# A nanobody against the nitrite reductase small subunit

The target is the nitrite reductase (NAD(P)H) small subunit from Pseudomonadota.

Target sequence: MTEWVKVCSKSELPDDSGVGALVHGHQIALFYQAELDRVFAIDNHDPVMDANVICHGIIGDLKGQWVVASPLLKQHYNLETGQCLEKSELRLRVWPVRVCQDQIEVQWAGA

Starting nanobody, numbered sequentially rather than by an antibody scheme: QVQLQESGGGLVQAGGSLRLSCAASGTLSNIYLMGWYRQAPGKEREFVAAIFRDGFTVYADSVKGRFTISRDNAKNTVYLQMNSLKPEDTAVYYCAVEKITRRLPETDEYWGQGTQVTVSS

The predicted pose of the binder on its target:
Amino acid sequence: MTEWVKVCSKSELPDDSGVGALVHGHQIALFYQAELDRVFAIDNHDPVMDANVICHGIIGDLKGQWVVASPLLKQHYNLETGQCLEKSELRLRVWPVRVCQDQIEVQWAGA
Amino acid sequence: QVQLQESGGGLVQAGGSLRLSCAASGTLSNIYLMGWYRQAPGKEREFVAAIFRDGFTVYADSVKGRFTISRDNAKNTVYLQMNSLKPEDTAVYYCAVEKITRRLPETDEYWGQGTQVTVSS
Repeated sequence: MTEWVKVCSKSELPDDSGVGALVHGHQIALFYQAELDRVFAIDNHDPVMDANVICHGIIGDLKGQWVVASPLLKQHYNLETGQCLEKSELRLRVWPVRVCQDQIEVQWAGA
Repeated sequence: QVQLQESGGGLVQAGGSLRLSCAASGTLSNIYLMGWYRQAPGKEREFVAAIFRDGFTVYADSVKGRFTISRDNAKNTVYLQMNSLKPEDTAVYYCAVEKITRRLPETDEYWGQGTQVTVSS
């Protein structure tokens, strides 16, 4: 079952850091990148830290990839694919995201 | 340039408490987070706790419920209240600060010299 879940308004997304959202008990990190005018949705749990901290990460462009840098231990995850740049075996889940009338929605496909 | 000075370490019996302090000085603009790491002899340095610019805190599982990180922005000081100490908490505790740079997503890291915490049984 897929559905679009409303999670927050676009105005709630800060420029410097992301926002954590709880969708069906799962923590998702949301980021707005102004140059691209894009919202990204990626798992908030960093398996290296074993903590829900990705929404506090810093996003940036590394060699043509938009990534989030996990705080503290500096793993970089591709915001489109979830692929960890440092550890090829690690990949965070990413979700389709859209903006409808200033509302951020994430496409949830279930467990 | 950020300088960090830890204090408050020492010897304590198991079950006891200590409060560590880390005073930051120098160029303190654009601080992203302040935190504590620890290193026991023969082990790798491990994360303990951090506090972000917005006040969000994160803890290692091994210290959740026993340790509390806090800060005093007026003094540029971060604290680690350590309760219910165990011999396994014995380590050198290091304060760290990360600052945002103009080369996102990079940050600059600054480390203190460390303070010894010893928990006897």

All structures and binding outcomes here come from computational prediction, not measurement.

## The binder around target H56, P71 and L72

Q: Does the A50→M/D54→H/E98→V variant bind more tightly than the starting design?

A: No, it is predicted to bind less tightly. In CDR2, M50 reaches beyond target L72 to M49, V53 and P71, while H54 loses a faint contact with target H56. In CDR3, V98 trades a salt bridge to target K74 for contact with L72. The added hydrophobic packing may not repay the lost polar contacts.

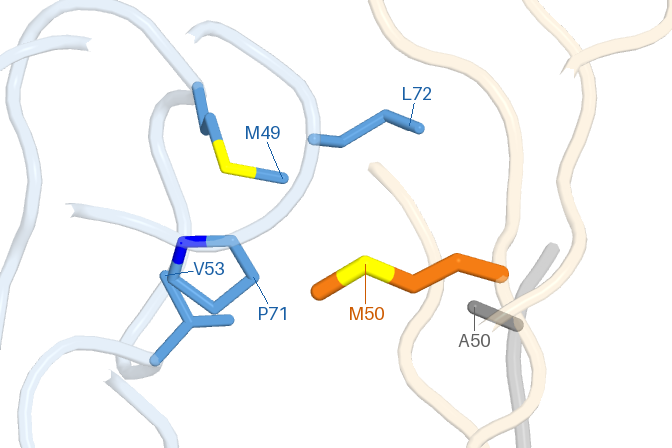
Binder A50→M, with the old side chain gray, the new one orange, and target M49, V53, P71 and L72 blue. Here and below, any dashes link polar atoms that lie close in one sampled model; the text follows the consensus of the predictions, so the two can differ.

Q: Which direction does binding move with L33→Q/F56→L?

A: Downward, in the prediction. Binder Q33, in CDR1, still meets target L72, and binder L56, in CDR2, still meets target H56. With the partners unchanged, chemistry may matter: an amide suits leucine poorly, and leucine offers histidine no aromatic face.

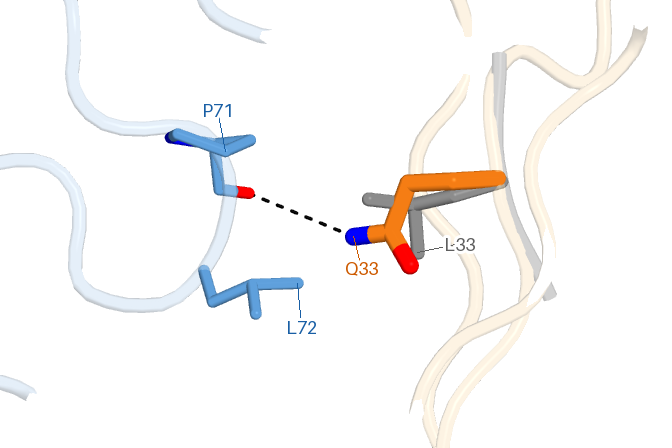
Binder L33→Q beside target P71 and L72.

Q: Does the Y32→F/F52→L/L104→E variant lose affinity?

A: Yes, predicted affinity falls. Without its hydroxyl, binder residue 32 cannot hydrogen-bond to the backbone of target H56. Binder L52 no longer reaches target P71, and E104 sets a charge against hydrophobic target I58. Any of these could contribute.

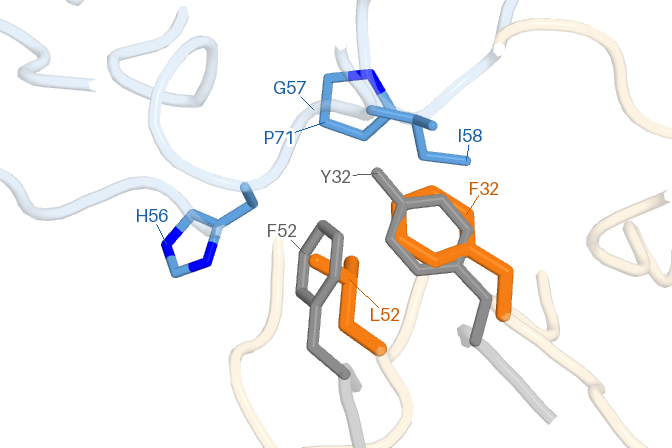
Binder Y32→F/F52→L beside target H56, G57, I58 and P71.

Q: If the binder carried Y32→L/F52→Y, would binding get stronger?

A: No, it is expected to weaken greatly. Both original rings lie against target H56 and P71. The variant cannot be placed reliably on the target, so its contacts offer no explanation.

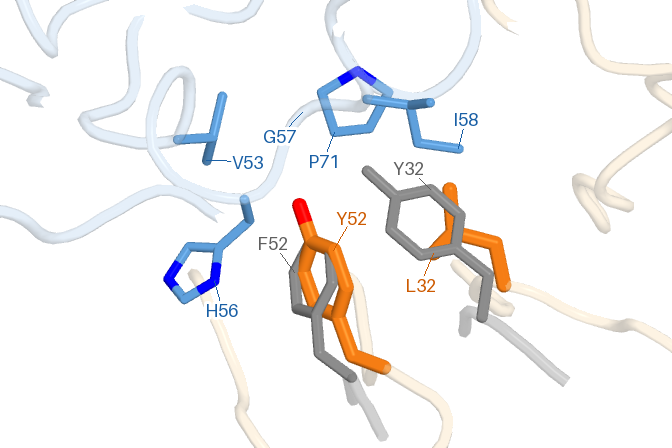
Binder Y32→L/F52→Y with target V53, H56, I58 and P71.

## The loops facing target I58, P71 and K74

Q: Does L33→F/E98→D/L104→P bind more tightly than the starting design?

A: Yes, more tightly as modelled, and it becomes the working design. Binder F33 spans target P71 and L72, where leucine met only L72, and binder F52 now reaches L72 too. The shorter D98 keeps the salt bridge to target K74, while P104 only skims target I58 through D61. Broader coverage of the hydrophobic proline and leucine may help, as may a stiffer CDR3.

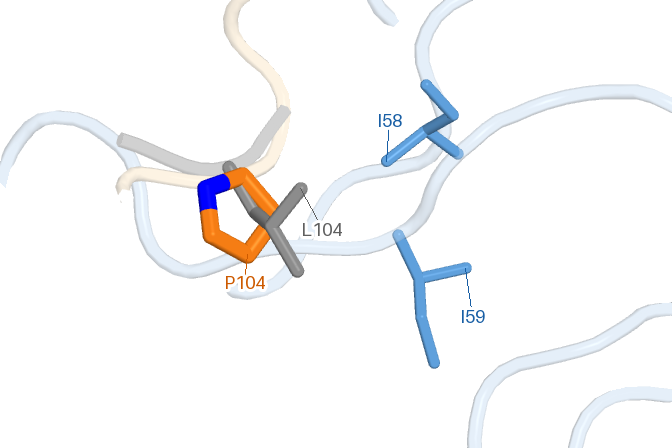
Binder L104→P beside target I58 and I59.

Q: Which way does binding move with F33→V/D54→Y/P105→S?

A: Sharply downward, by prediction. The substitutions remove the ring lying on target P71 and L72, enlarge a residue near target H56, and replace the proline resting on target I58 and G60. No trustworthy complex emerges, so lost packing is only a guess at the cause.

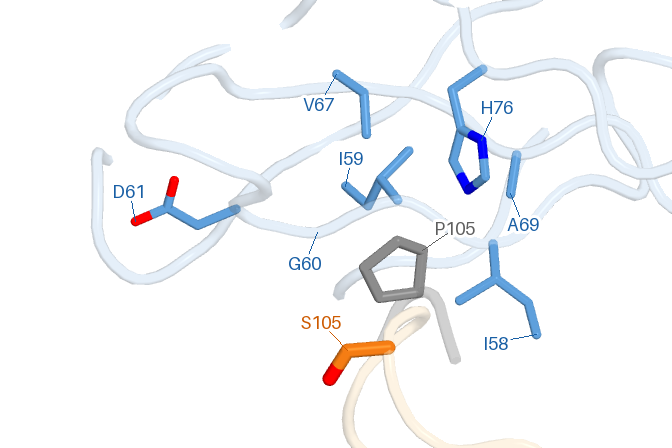
Binder P105→S, laid onto the earlier design's pose, with target I58, G60, V67 and A69.

Q: Does the F33→W/R102→P/E109→R variant lose affinity?

A: No, it gains predicted affinity, and all three substitutions enter the working design. Binder W33 stays on target L72, and its indole donates a hydrogen bond to the backbone of P71. In CDR3, R109 gives up glutamate's salt bridge and lies against the like-charged target K74, but bonds to the backbone of P71 and L72. Binder T107 gains a backbone hydrogen bond with target K74. These bonds plausibly outweigh the repulsion. Binder position 102 has no lasting contact before or after, though proline could shape the loop.

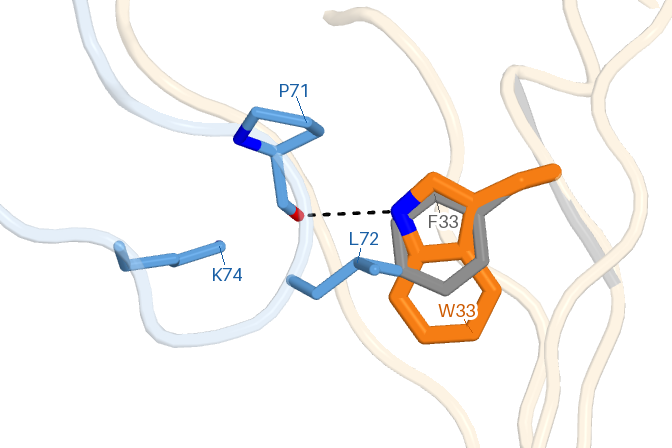
Binder F33→W beside target P71, L72 and K74.

Q: If the binder carried W33→Y/D54→N/I100→S, would binding strengthen?

A: No, computed binding would be far weaker. The indole bonded to target P71 disappears, as do a charge near target H56 and a CDR3 isoleucine touching target I58. The variant's placement is too uncertain to show what the replacements do.

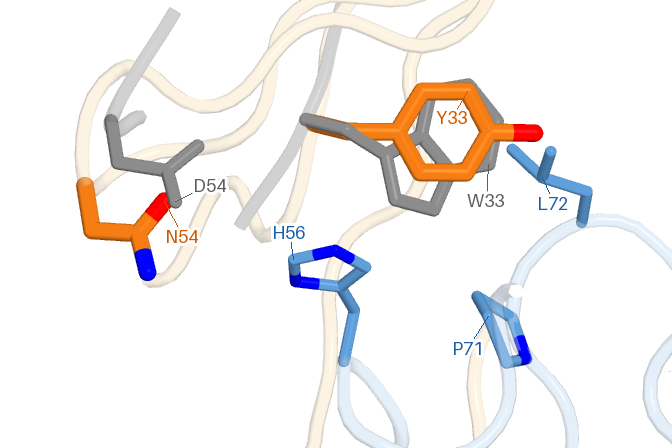
Binder W33→Y/D54→N with target H56, P71 and L72.

## Binder position 32 and target H56 to I58

Q: Does Y32→D/P104→G/R109→A bind more tightly than the working design?

A: No, much less tightly in the model. Binder D32 only grazes target H56, losing tyrosine's hydrogen bond and its packing against I58 and P71. Binder A109 cannot supply arginine's bonds to the target backbone, and G104, still in light contact, may loosen CDR3. Stripping contacts from two loops at once probably explains the large drop.

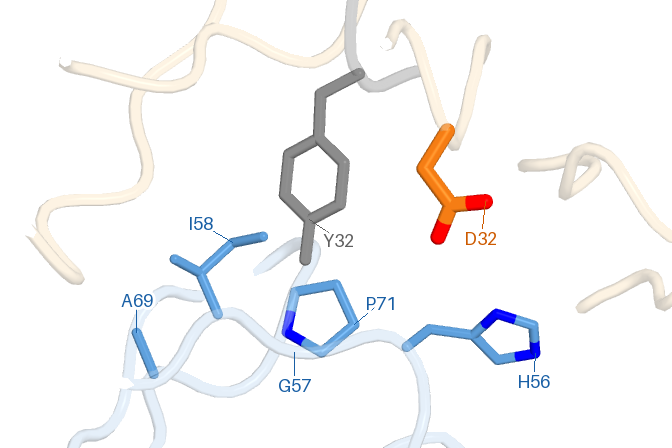
Binder Y32→D beside target H56, I58 and P71.

Q: Which direction does binding take with Y32→F/F52→Y?

A: Steeply downward, as computed. Binder F32 stays against target I58 and P71 and adds G57, but loses the bond to H56. Binder Y52 keeps target H56 and P71 but leaves L72. An added hydroxyl may fit this largely nonpolar site badly, though such modest contact changes hardly explain so large a loss.

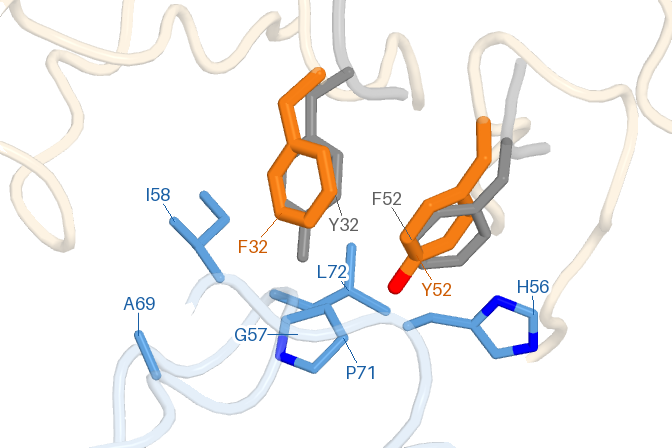
Binder Y32→F/F52→Y beside target H56, I58, P71 and L72.

Q: Does the Y32→L/D54→T variant lose affinity?

A: Yes, a loss is predicted. Binder L32 retains only target I58, and T54 drops the light contact with target H56. Elsewhere, binder A50 leaves target L72, and R109 loses its bond to target P71 and its packing against K74, suggesting a wider shift in the interface.

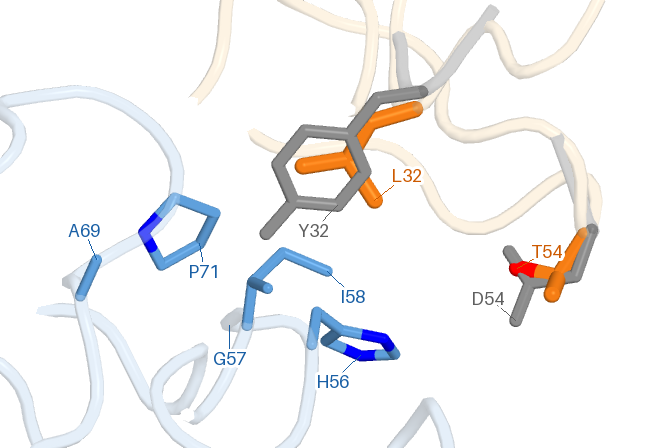
Binder Y32→L/D54→T beside target H56, I58 and P71.

Q: If the binder carried Y32→L/I100→P, would binding get stronger?

A: Yes, it is predicted to strengthen, and both substitutions carry forward. Binder L32 again holds only target I58, while P100 gives up isoleucine's contact with that residue, so the contacts do not explain the gain. Proline might favor a useful CDR3 shape. This design and the previous one share a parent and Y32→L, so their opposite outcomes trace to the accompanying substitutions.

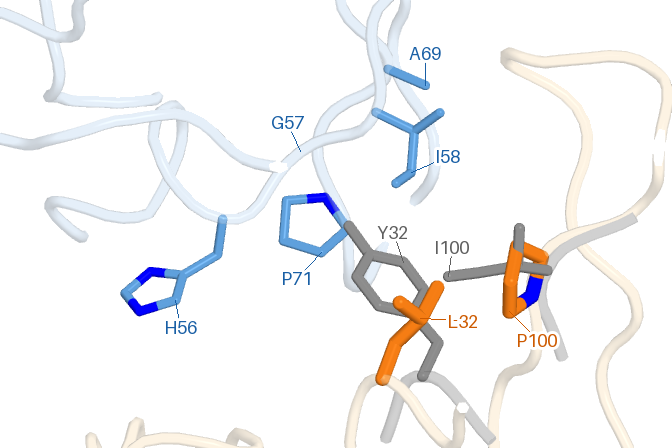
Binder Y32→L/I100→P with target H56, I58 and P71.

## The side chains surrounding target L72

Q: Does S29→D/W33→F/P104→R bind more tightly than the working design?

A: No, modelled binding is weaker. Binder F33 still touches target L72 but has no donor for the backbone of P71, a plausible cost. Binder position 29 makes no lasting contact either way, and R104 merely brushes target I58 while giving up proline's rigidity.

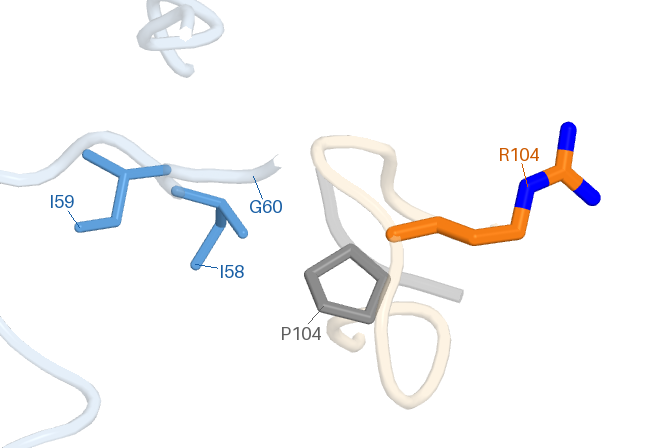
Binder P104→R beside target I58, I59 and G60.

Q: Which way does binding move with A50→I/F52→L/F56→S?

A: Far downward, in the prediction. Binder F52 spans target V53, H56, P71 and L72, whereas leucine reaches only H56. Binder S56 scarcely meets that histidine, and I50 contacts target L72 as alanine does. Losing two aromatic faces from CDR2 is the likeliest cause.

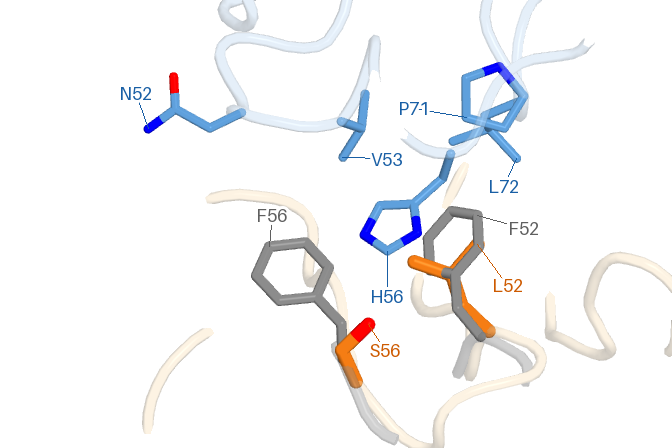
Binder F52→L/F56→S beside target V53, H56, P71 and L72.

Q: Does the W33→F/M34→E/E106→S variant lose affinity?

A: Yes, computed affinity drops. Binder F33 lies against target P71 and L72, again without the hydrogen bond. Binder positions 34 and 106 make no stable target contact before or after, although a charge at 34, usually buried in nanobodies, could disturb CDR1.

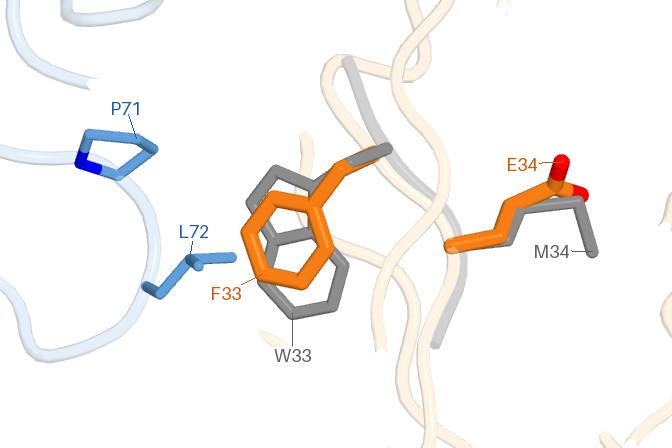
Binder W33→F/M34→E with target P71 and L72.

Q: If the binder carried W33→Y/D98→E/R109→E, would binding strengthen?

A: No, it is expected to weaken instead. Binder E109 restores the salt bridge with target K74, and E98, like aspartate, only skims the target. However, the backbone hydrogen bonds involving binder positions 33, 107 and 109 all vanish. One charge pair seems a poor exchange for that network.

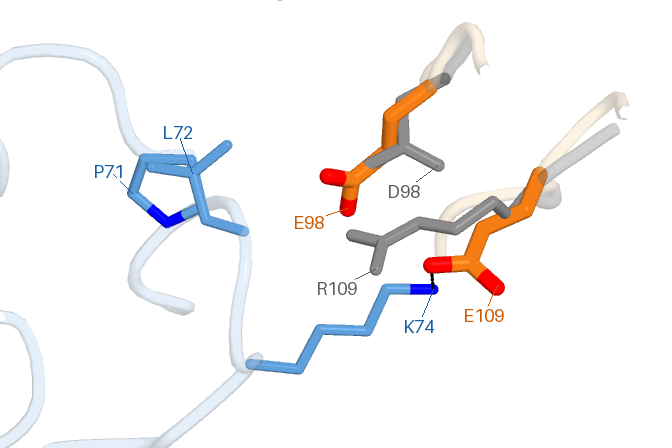
Binder R109→E/D98→E beside target P71, L72 and K74.

## The whole interface

The best design is the one that adds Y32→L/I100→P, and it is predicted to bind far better than the start, with a confidently modelled interface. Altogether it carries Y32→L/L33→W/E98→D/I100→P/R102→P/L104→P/E109→R.

Final sequence: QVQLQESGGGLVQAGGSLRLSCAASGTLSNILWMGWYRQAPGKEREFVAAIFRDGFTVYADSVKGRFTISRDNAKNTVYLQMNSLKPEDTAVYYCAVDKPTPRPPETDRYWGQGTQVTVSS

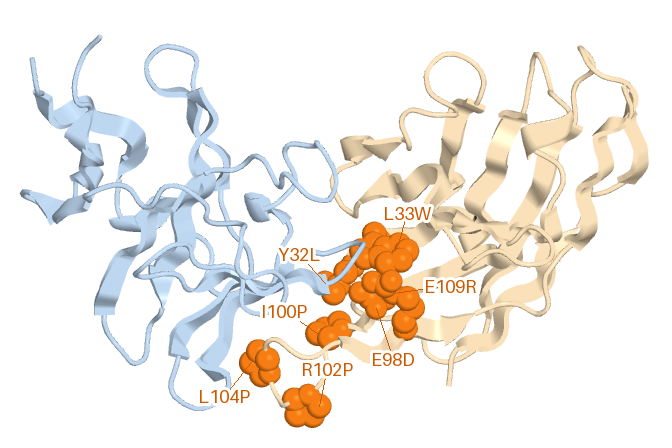
The final complex, with the target pale blue, the binder pale orange, and side chains that differ from the start as orange spheres.

The predictions favor a binder that surrounds target L72 with hydrophobic side chains and offers hydrogen bonds to the nearby backbone. Binder W33 does both. Binder F47, A50, F52 and V58 supply further packing, while Y37, T107 and R109 supply bonds along target P71 to K74.

Around target H56, they favor phenylalanines at binder 52 and 56, with D54 hydrogen-bonding to the histidine in the final model. Target I58 takes nonpolar partners, binder L32 and P105. Prolines at binder 100, 102 and 104 each accompany a predicted gain despite little contact, perhaps by shaping CDR3.

The predictions disfavor designs that shrink binder W33, replace F52, F56 or D54, put aspartate at 32, or give up R109, even for a salt bridge. Because every design changes several residues, these preferences describe combinations, and no single substitution's effect is established.